# Reshaping an antibody's interface with Hfq

The target is Hfq, an RNA-binding protein from Clostridium kluyveri, and the binder is an antibody Fv.

Target sequence: MSKPANNLQDIFLNGARKNRIPVIVYLTNGFQIRGIVKGFDNFTVILECDGKQMMVYKHALSTITPSKAILFNTPAGTDDRS

Starting design: VH: QVQLQESGPGLVKPSETLSLTCTVSGFSVSDYGLHWVRQAPGKGLEWLGVILPGGDTYYNTPFTSRLTISVDTSKNQFSLKLSSVTAADTAVYYCARSDFNYFDHWGQGTLVTVSS VL: EIVLTQSPDFQSVTPKEKVTITCRASQSVLFFLHWYQQKPDQSPKLLIKHADTLVSGIPSRFSGSGSGTDFTLTINSLEAEDAATYYCQQLVQMPSTFGQGTKLEIK

Predicted structure:
Amino acid sequence: MSKPANNLQDIFLNGARKNRIPVIVYLTNGFQIRGIVKGFDNFTVILECDGKQMMVYKHALSTITPSKAILFNTPAGTDDRS
Amino acid sequence: QVQLQESGPGLVKPSETLSLTCTVSGFSVSDYGLHWVRQAPGKGLEWLGVILPGGDTYYNTPFTSRLTISVDTSKNQFSLKLSSVTAADTAVYYCARSDFNYFDHWGQGTLVTVSS
Amino acid sequence: EIVLTQSPDFQSVTPKEKVTITCRASQSVLFFLHWYQQKPDQSPKLLIKHADTLVSGIPSRFSGSGSGTDFTLTINSLEAEDAATYYCQQLVQMPSTFGQGTKLEIK
Repeated sequence: MSKPANNLQDIFLNGARKNRIPVIVYLTNGFQIRGIVKGFDNFTVILECDGKQMMVYKHALSTITPSKAILFNTPAGTDDRS
Repeated sequence: QVQLQESGPGLVKPSETLSLTCTVSGFSVSDYGLHWVRQAPGKGLEWLGVILPGGDTYYNTPFTSRLTISVDTSKNQFSLKLSSVTAADTAVYYCARSDFNYFDHWGQGTLVTVSS
Repeated sequence: EIVLTQSPDFQSVTPKEKVTITCRASQSVLFFLHWYQQKPDQSPKLLIKHADTLVSGIPSRFSGSGSGTDFTLTINSLEAEDAATYYCQQLVQMPSTFGQGTKLEIK
């Protein structure tokens, strides 16, 4: 089996999700939503904001700011069962 | 116990700078949004601005040229400076913290009067 | 900027009655609408967060509903101590804004 393609978006979102790093999600309409990434796919990100879940379409996102750095060298060479 | 307390002069002369400090306990100033809100006598609540974790600030449009909000982590305090004040700046000034998108704790407020 | 418009501005009410206060946002704030109570000479106190979630320690006679642009605060059986000014607020988009307030008085 080929290993998963490196995708900076997936590395970033999975790092935030896996480590439960709080993020601020900036939407293109100027909204600022603080939450935890619970999941994502090619089109959406699932956030939990203060116990409430919401689905955000990726095309409505401007910026995602993590509360602490995402480690981009961590997924290389690791087998992630998650 | 989460507490916020405003302090500073209650009387400020026109054209001078209004300076207030909020002393907090029960949480670190580096972990929450830290806001200033004011209320002119007999009027509604007016949001002035915020300093976020990480240091980014946002000021309400009428105040962008006059307002500075800053934090002192060593004293667990944050402050307001509003320059070039007029009588229209007479109000009760509140500090508040935000948990996400709401103000969960407020100081008791301090009246600042701008008068000759 | 998101303008919040409350209705009514003022209401004189009888104890034990149901009171409804509305807040209308100039654009959708999703569920990011919050309610505060302010008694004379006191700081505001958070009652309802995220449209419908009652804050711990707030009496269950208070409830909130709505989403998007139209929101309601309800006091199911008014007590004399509920005489106060009530504000809605959003912080999902900077600048944060408050409604103009609704003052409740006891008849």

The site is mostly strand surface. One stretch of Hfq runs from I24 to R34, including nonpolar F31 and I33, and another supplies C49, D50, K52 and M54. Antibody residues are marked VH or VL and numbered sequentially along each chain.

All structures and binding outcomes here are predicted, not measured. Each candidate is built on the running best and compared with it.

## VL L91E

Does VL L91E make the antibody a weaker binder of Hfq? No, it is predicted to be a stronger one.

This CDR-L3 leucine has no steady partner, whereas glutamate forms a salt bridge with Hfq R34. VH N101 also gains a hydrogen bond to the backbone of Hfq Q32. Pairing opposite charges probably explains the gain, and the change is carried forward.

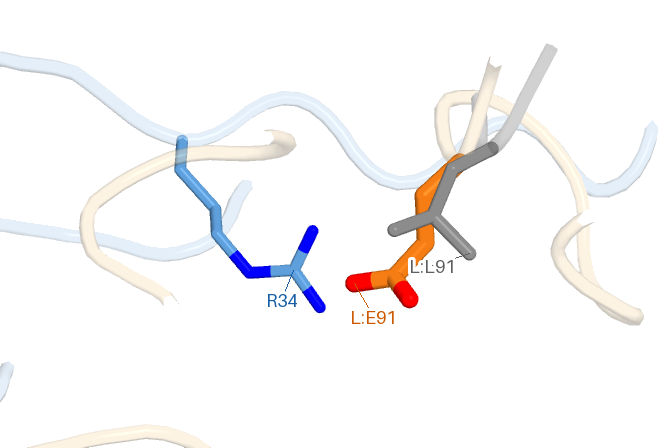
VL L91E beside Hfq R34, with the old side chain gray, the new one orange and the target blue. Dashes in these pictures mark polar contacts in a single prediction; the discussion ignores those that don't recur across predictions.

## VH N101W and VL H50K

Would VH N101W with VL H50K be considered affinity-maturing? No, the pair erodes predicted affinity.

The CDR-H3 tryptophan keeps the backbone hydrogen bond and spreads over Hfq Q32, I33, R34 and C49, while the CDR-L2 lysine adds a salt bridge to Hfq D50. However, VL F32 loses Hfq I33, and VH Y58 loses its bond to Hfq Q32. The newcomers may displace more useful contacts than they add.

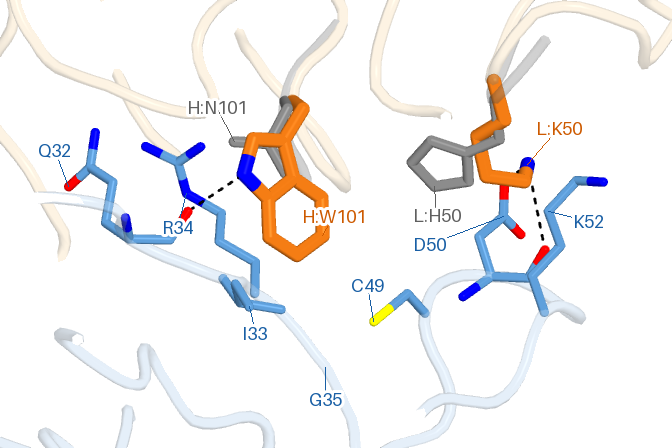
VH N101W and VL H50K with Hfq Q32 to G35, C49, D50 and K52.

## VL M94L

What is the binding consequence of VL M94L? Predicted binding is essentially unaltered.

In CDR-L3, methionine only grazes Hfq Q32 and R34. Leucine rests more fully against Q32, but VH Y58 loses its hydrogen bond there as VH S98 gains one to Hfq R34. The trade looks even, and methionine stays.

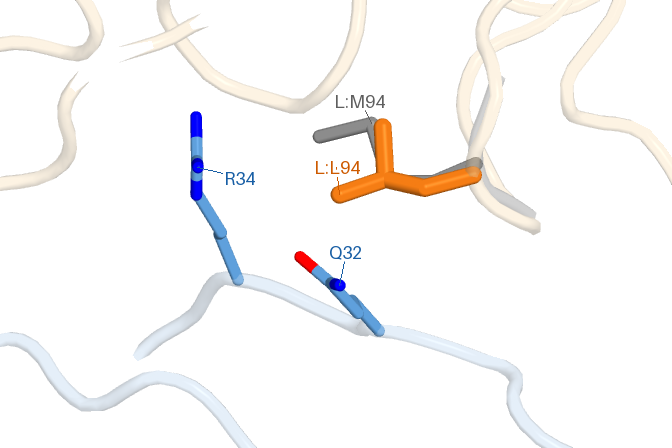
VL M94L with Hfq Q32 and R34.

## VL F32V

Does VL F32V make a weaker binder? Yes, a far weaker one in the prediction.

This CDR-L1 phenylalanine covers a hydrophobic patch formed by Hfq I33, C49 and M54. With valine, the antibody cannot be placed reliably, so there are no new contacts to read. Valine is also nonpolar, but is probably too short to span the patch.

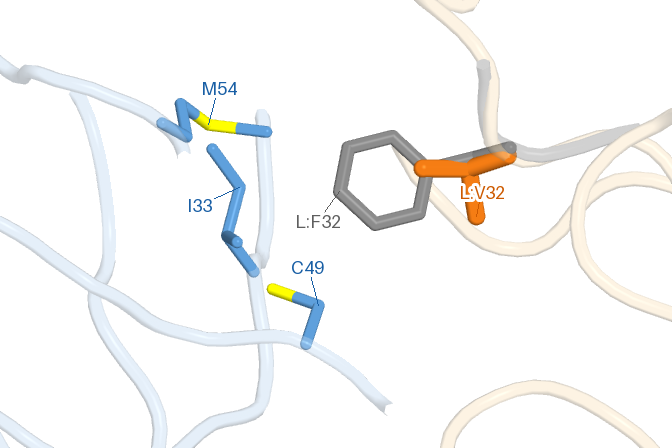
VL F32V with Hfq I33, C49 and M54.

## VH D99E

Would VH D99E count as an affinity-maturing change? Yes, it matures predicted affinity.

The CDR-H3 aspartate makes no steady contact, and the longer glutamate only brushes Hfq R34. The benefit may be indirect: VH L52 meets Hfq I24, VH F100 trades Hfq R34 for C49, and VH N101 bonds to the R34 backbone. This candidate becomes the running best.

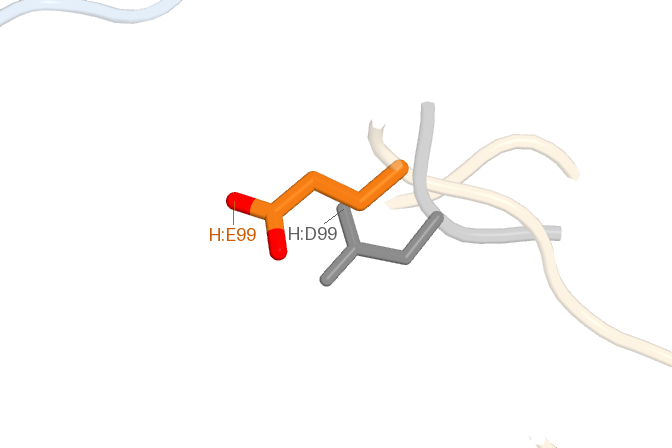
A close-up of VH D99E.

## VH G33F and VH G54S

What do VH G33F and VH G54S mean for binding? Computed binding stays about the same.

Neither glycine has a steady partner. The CDR-H1 phenylalanine reaches Hfq I24 and R34, while the CDR-H2 serine finds none. Meanwhile VH L52 loses Hfq I24, and VH F100 loses Hfq G35 and C49, perhaps cancelling the gain. Neither change is kept.

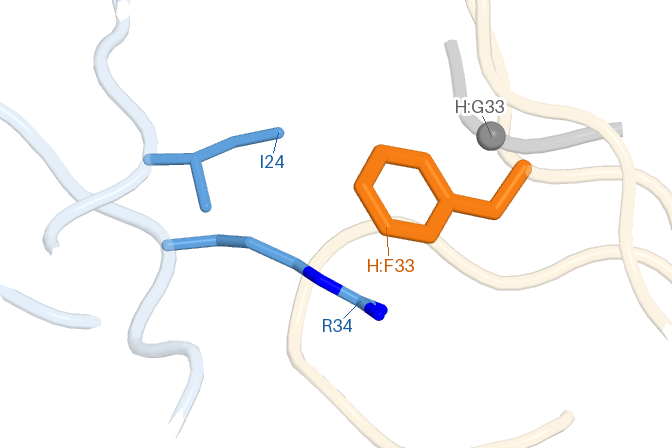
VH G33F with Hfq I24 and R34.

## VH Y58K and VH N101Y

Do VH Y58K and VH N101Y weaken the binder? No, predicted binding is roughly unchanged.

The CDR-H2 lysine gives up tyrosine's hydrogen bond to Hfq Q32. VH Y101 replaces asparagine's bonds to the target backbone with contact along Hfq Q32, I33 and R34, and VH E99 gains a salt bridge to R34. Gains and losses seem to balance, and the running best stands.

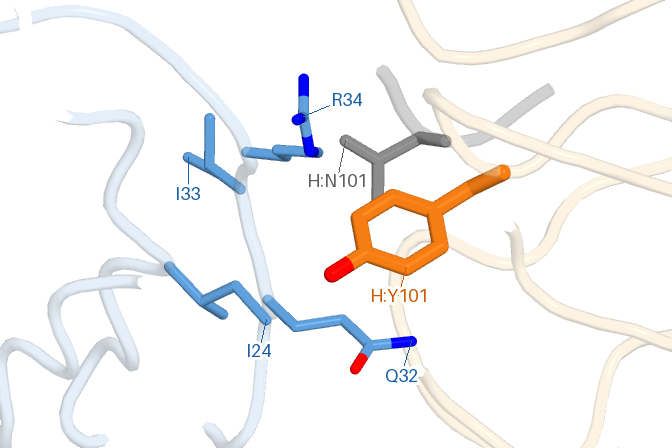
VH N101Y with Hfq I24, Q32, I33 and R34.

## VH Y102H and VL L30F

Would VH Y102H with VL L30F mature affinity? No, predicted affinity falls sharply.

The CDR-H3 tyrosine hydrogen-bonds to Hfq D50. The shorter histidine loses that contact, and VH F100 lets go of Hfq C49 and D50. In CDR-L1, phenylalanine keeps leucine's contact with Hfq F31 and adds M54. The loosened hold on D50 is a plausible cause, though neither change is tested alone.

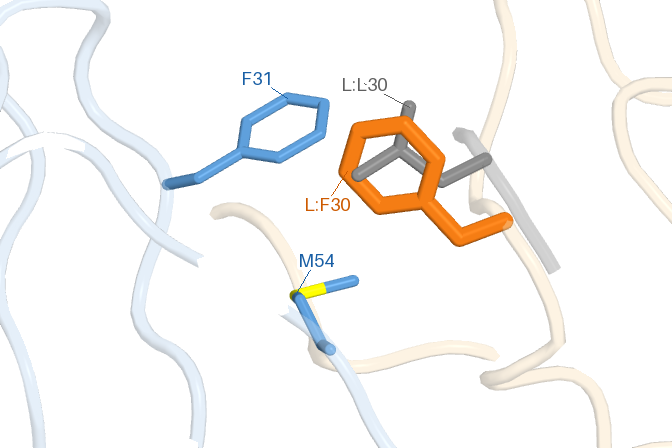
VL L30F with Hfq F31 and M54.

## VH G33F

How does VH G33F alone affect binding? Modelled binding is essentially unaltered.

The ring again reaches Hfq I24 and R34, and VH L52 and VH F100 lose the same contacts as before. Here it appears to redistribute contact without improving the fit, so glycine stays.

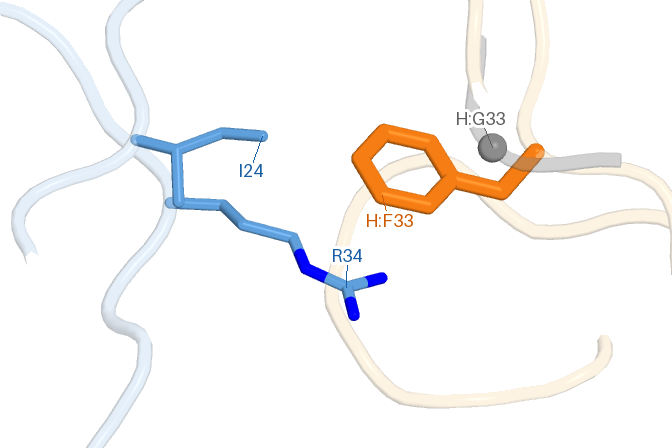
VH G33F beside Hfq I24 and R34.

## VL Q93M and VL M94Y

Do VL Q93M and VL M94Y make a weaker binder? No, a slightly stronger one is predicted.

VL M93 gives up glutamine's bond to the Hfq N29 backbone but lies against Hfq G30 as well as F31. VL Y94 keeps the contact with Hfq Q32 and adds a hydrogen bond, while VL E91 gains a backbone hydrogen bond with that same residue. CDR-L3 may fit the strand a little better, and both changes are carried forward.

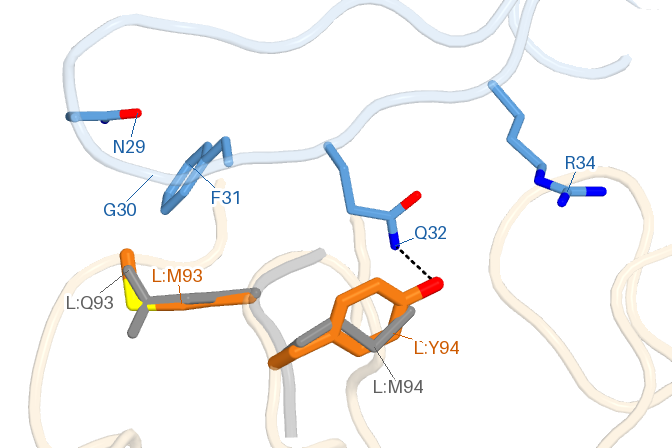
VL Q93M and VL M94Y with Hfq N29 to Q32 and R34.

## VH G33F and VH Y58R

Would VH G33F with VH Y58R be considered affinity-maturing? Yes, the pair raises predicted affinity.

Phenylalanine covers Hfq I24 and R34, while arginine, like the tyrosine it replaces, only skims Hfq Y26. VH S98 gains a hydrogen bond to Hfq R34, and the VL E91 salt bridge, which has lapsed in the running best, returns. Since VH G33F is neutral earlier, the gain could reflect the arginine, the altered CDR-L3 or a combination. Both changes are kept.

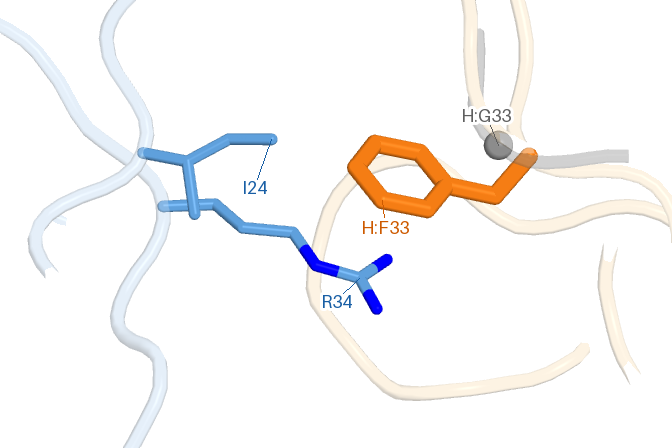
VH G33F shown with Hfq I24 and R34.

## VL Y94L

What is the binding consequence of VL Y94L? Little or no difference is predicted.

By now the tyrosine's hydrogen bond goes to Hfq R34. Leucine cannot make it but still leans on Hfq Q32, and VH N101 regains its bond to the R34 backbone. The hydroxyl looks dispensable, though the running best keeps tyrosine.

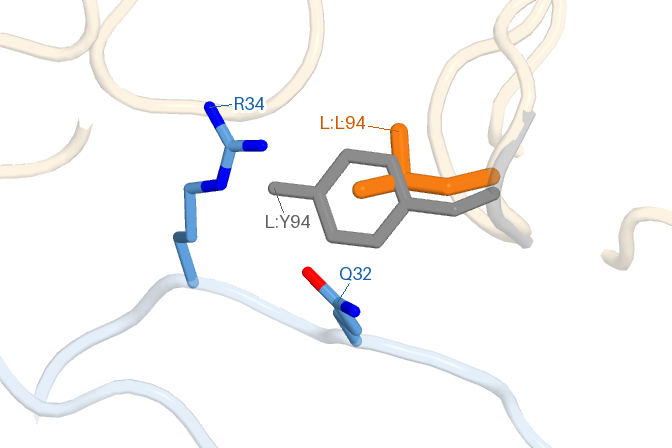
VL Y94L with Hfq Q32 and R34.

## VL S28N

Does VL S28N weaken the binder? No, expected binding is about the same.

Serine and asparagine both sit at the fringe of CDR-L1's reach, just brushing Hfq F31, and no other contact shifts. The swap probably has little to act on, and serine stays.

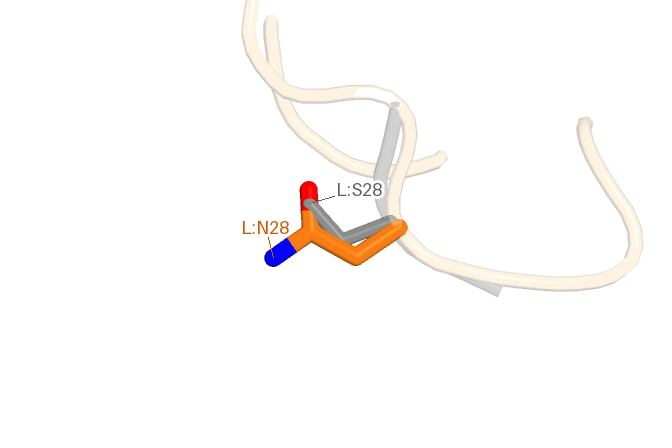
A close-up of VL S28N.

## VH N101T and VL M93N

Would VH N101T with VL M93N mature affinity? No, the pair erodes computed affinity.

Threonine keeps only a glancing contact with Hfq R34, and VH S98 loses its bond there, although VH F100 gains a backbone hydrogen bond. VL N93 retains Hfq F31 but loses G30. Thinner contact at either position could explain the decline.

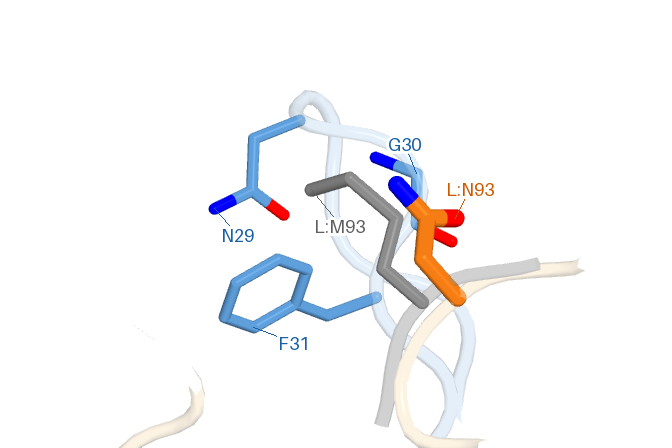
VL M93N with Hfq N29, G30 and F31.

## VL D52W and VL V92F

What do VL D52W and VL V92F do to binding? Predicted binding is greatly reduced.

In CDR-L2, VL D52 forms a salt bridge with Hfq K52. In CDR-L3, VL V92 touches Hfq F31 and pairs backbone to backbone with Q32. With both aromatics, the antibody is modelled in a different pose: tryptophan meets Hfq K3 and P4, and phenylalanine meets Hfq R17. Lost charge pairing, added bulk or both may spoil the original fit.

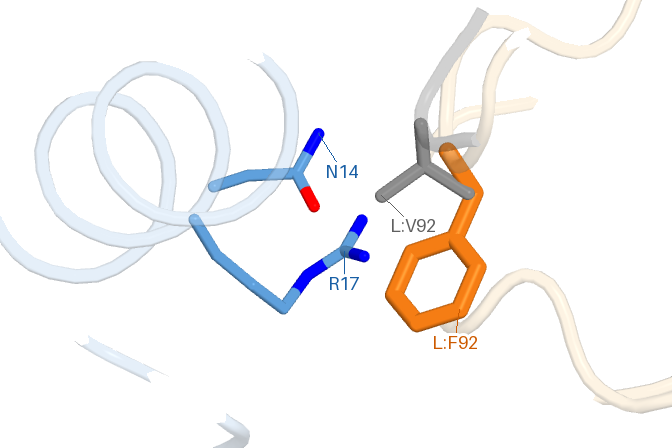
VL V92F with Hfq N14 and R17, the old binder laid onto the new pose.

## VL V29I and VL K49T

Do VL V29I and VL K49T make a weaker binder? No, predicted binding is about unchanged.

In CDR-L1, isoleucine grazes Hfq F31 just as valine does. The framework threonine loses lysine's salt bridge to Hfq D50, but VL H50 gains a hydrogen bond to that aspartate, which may compensate. Neither change is kept.

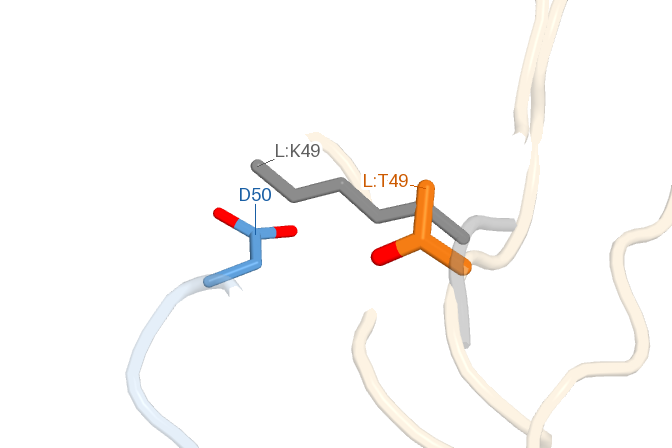
VL K49T with Hfq D50.

## What Hfq wants from a binder

The overall best carries VH G33F, Y58R and D99E with VL L91E, Q93M and M94Y. It is predicted to bind far better than the start, with moderate confidence in its interface.

Final design: VH: QVQLQESGPGLVKPSETLSLTCTVSGFSVSDYFLHWVRQAPGKGLEWLGVILPGGDTRYNTPFTSRLTISVDTSKNQFSLKLSSVTAADTAVYYCARSEFNYFDHWGQGTLVTVSS VL: EIVLTQSPDFQSVTPKEKVTITCRASQSVLFFLHWYQQKPDQSPKLLIKHADTLVSGIPSRFSGSGSGTDFTLTINSLEAEDAATYYCQQEVMYPSTFGQGTKLEIK

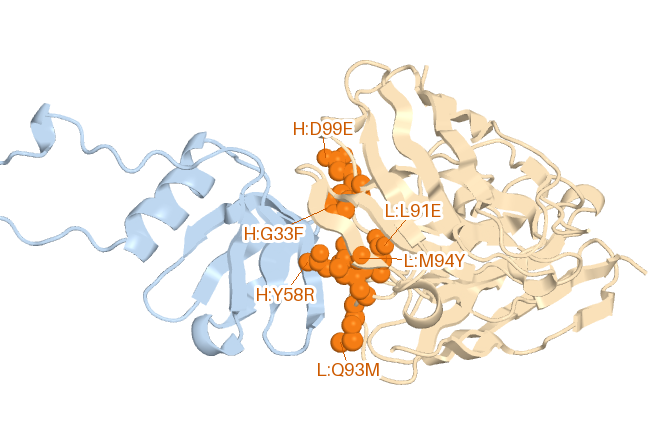
The final complex, with Hfq pale blue, the antibody pale orange and the changed side chains as orange spheres.

The predictions favor a large hydrophobic ring at VL 32, over Hfq I33, C49 and M54, and an acid at VL 91 facing Hfq R34. VH F33, S98, F100 and N101 also surround that arginine, and glutamate is preferred to aspartate nearby at VH 99.

Along Hfq G30 to Q32, the favored design pairs backbones through a compact VL V92 and adds nonpolar contact from VL L30 and M93, with either tyrosine or leucine serving at VL 94. It offers Hfq D50 a hydrogen bond from VH Y102 and Hfq K52 an acid at VL 52. The VL K49 salt bridge appears replaceable.

The predictions argue most directly against shrinking VL F32. Paired changes also suggest avoiding a shorter side chain at VH 102, bulky aromatics at VL 52 and 92, and thinner contact at VH 101 and VL 93. Extra bulk appears to offer little when its new contacts come at a neighbour's expense.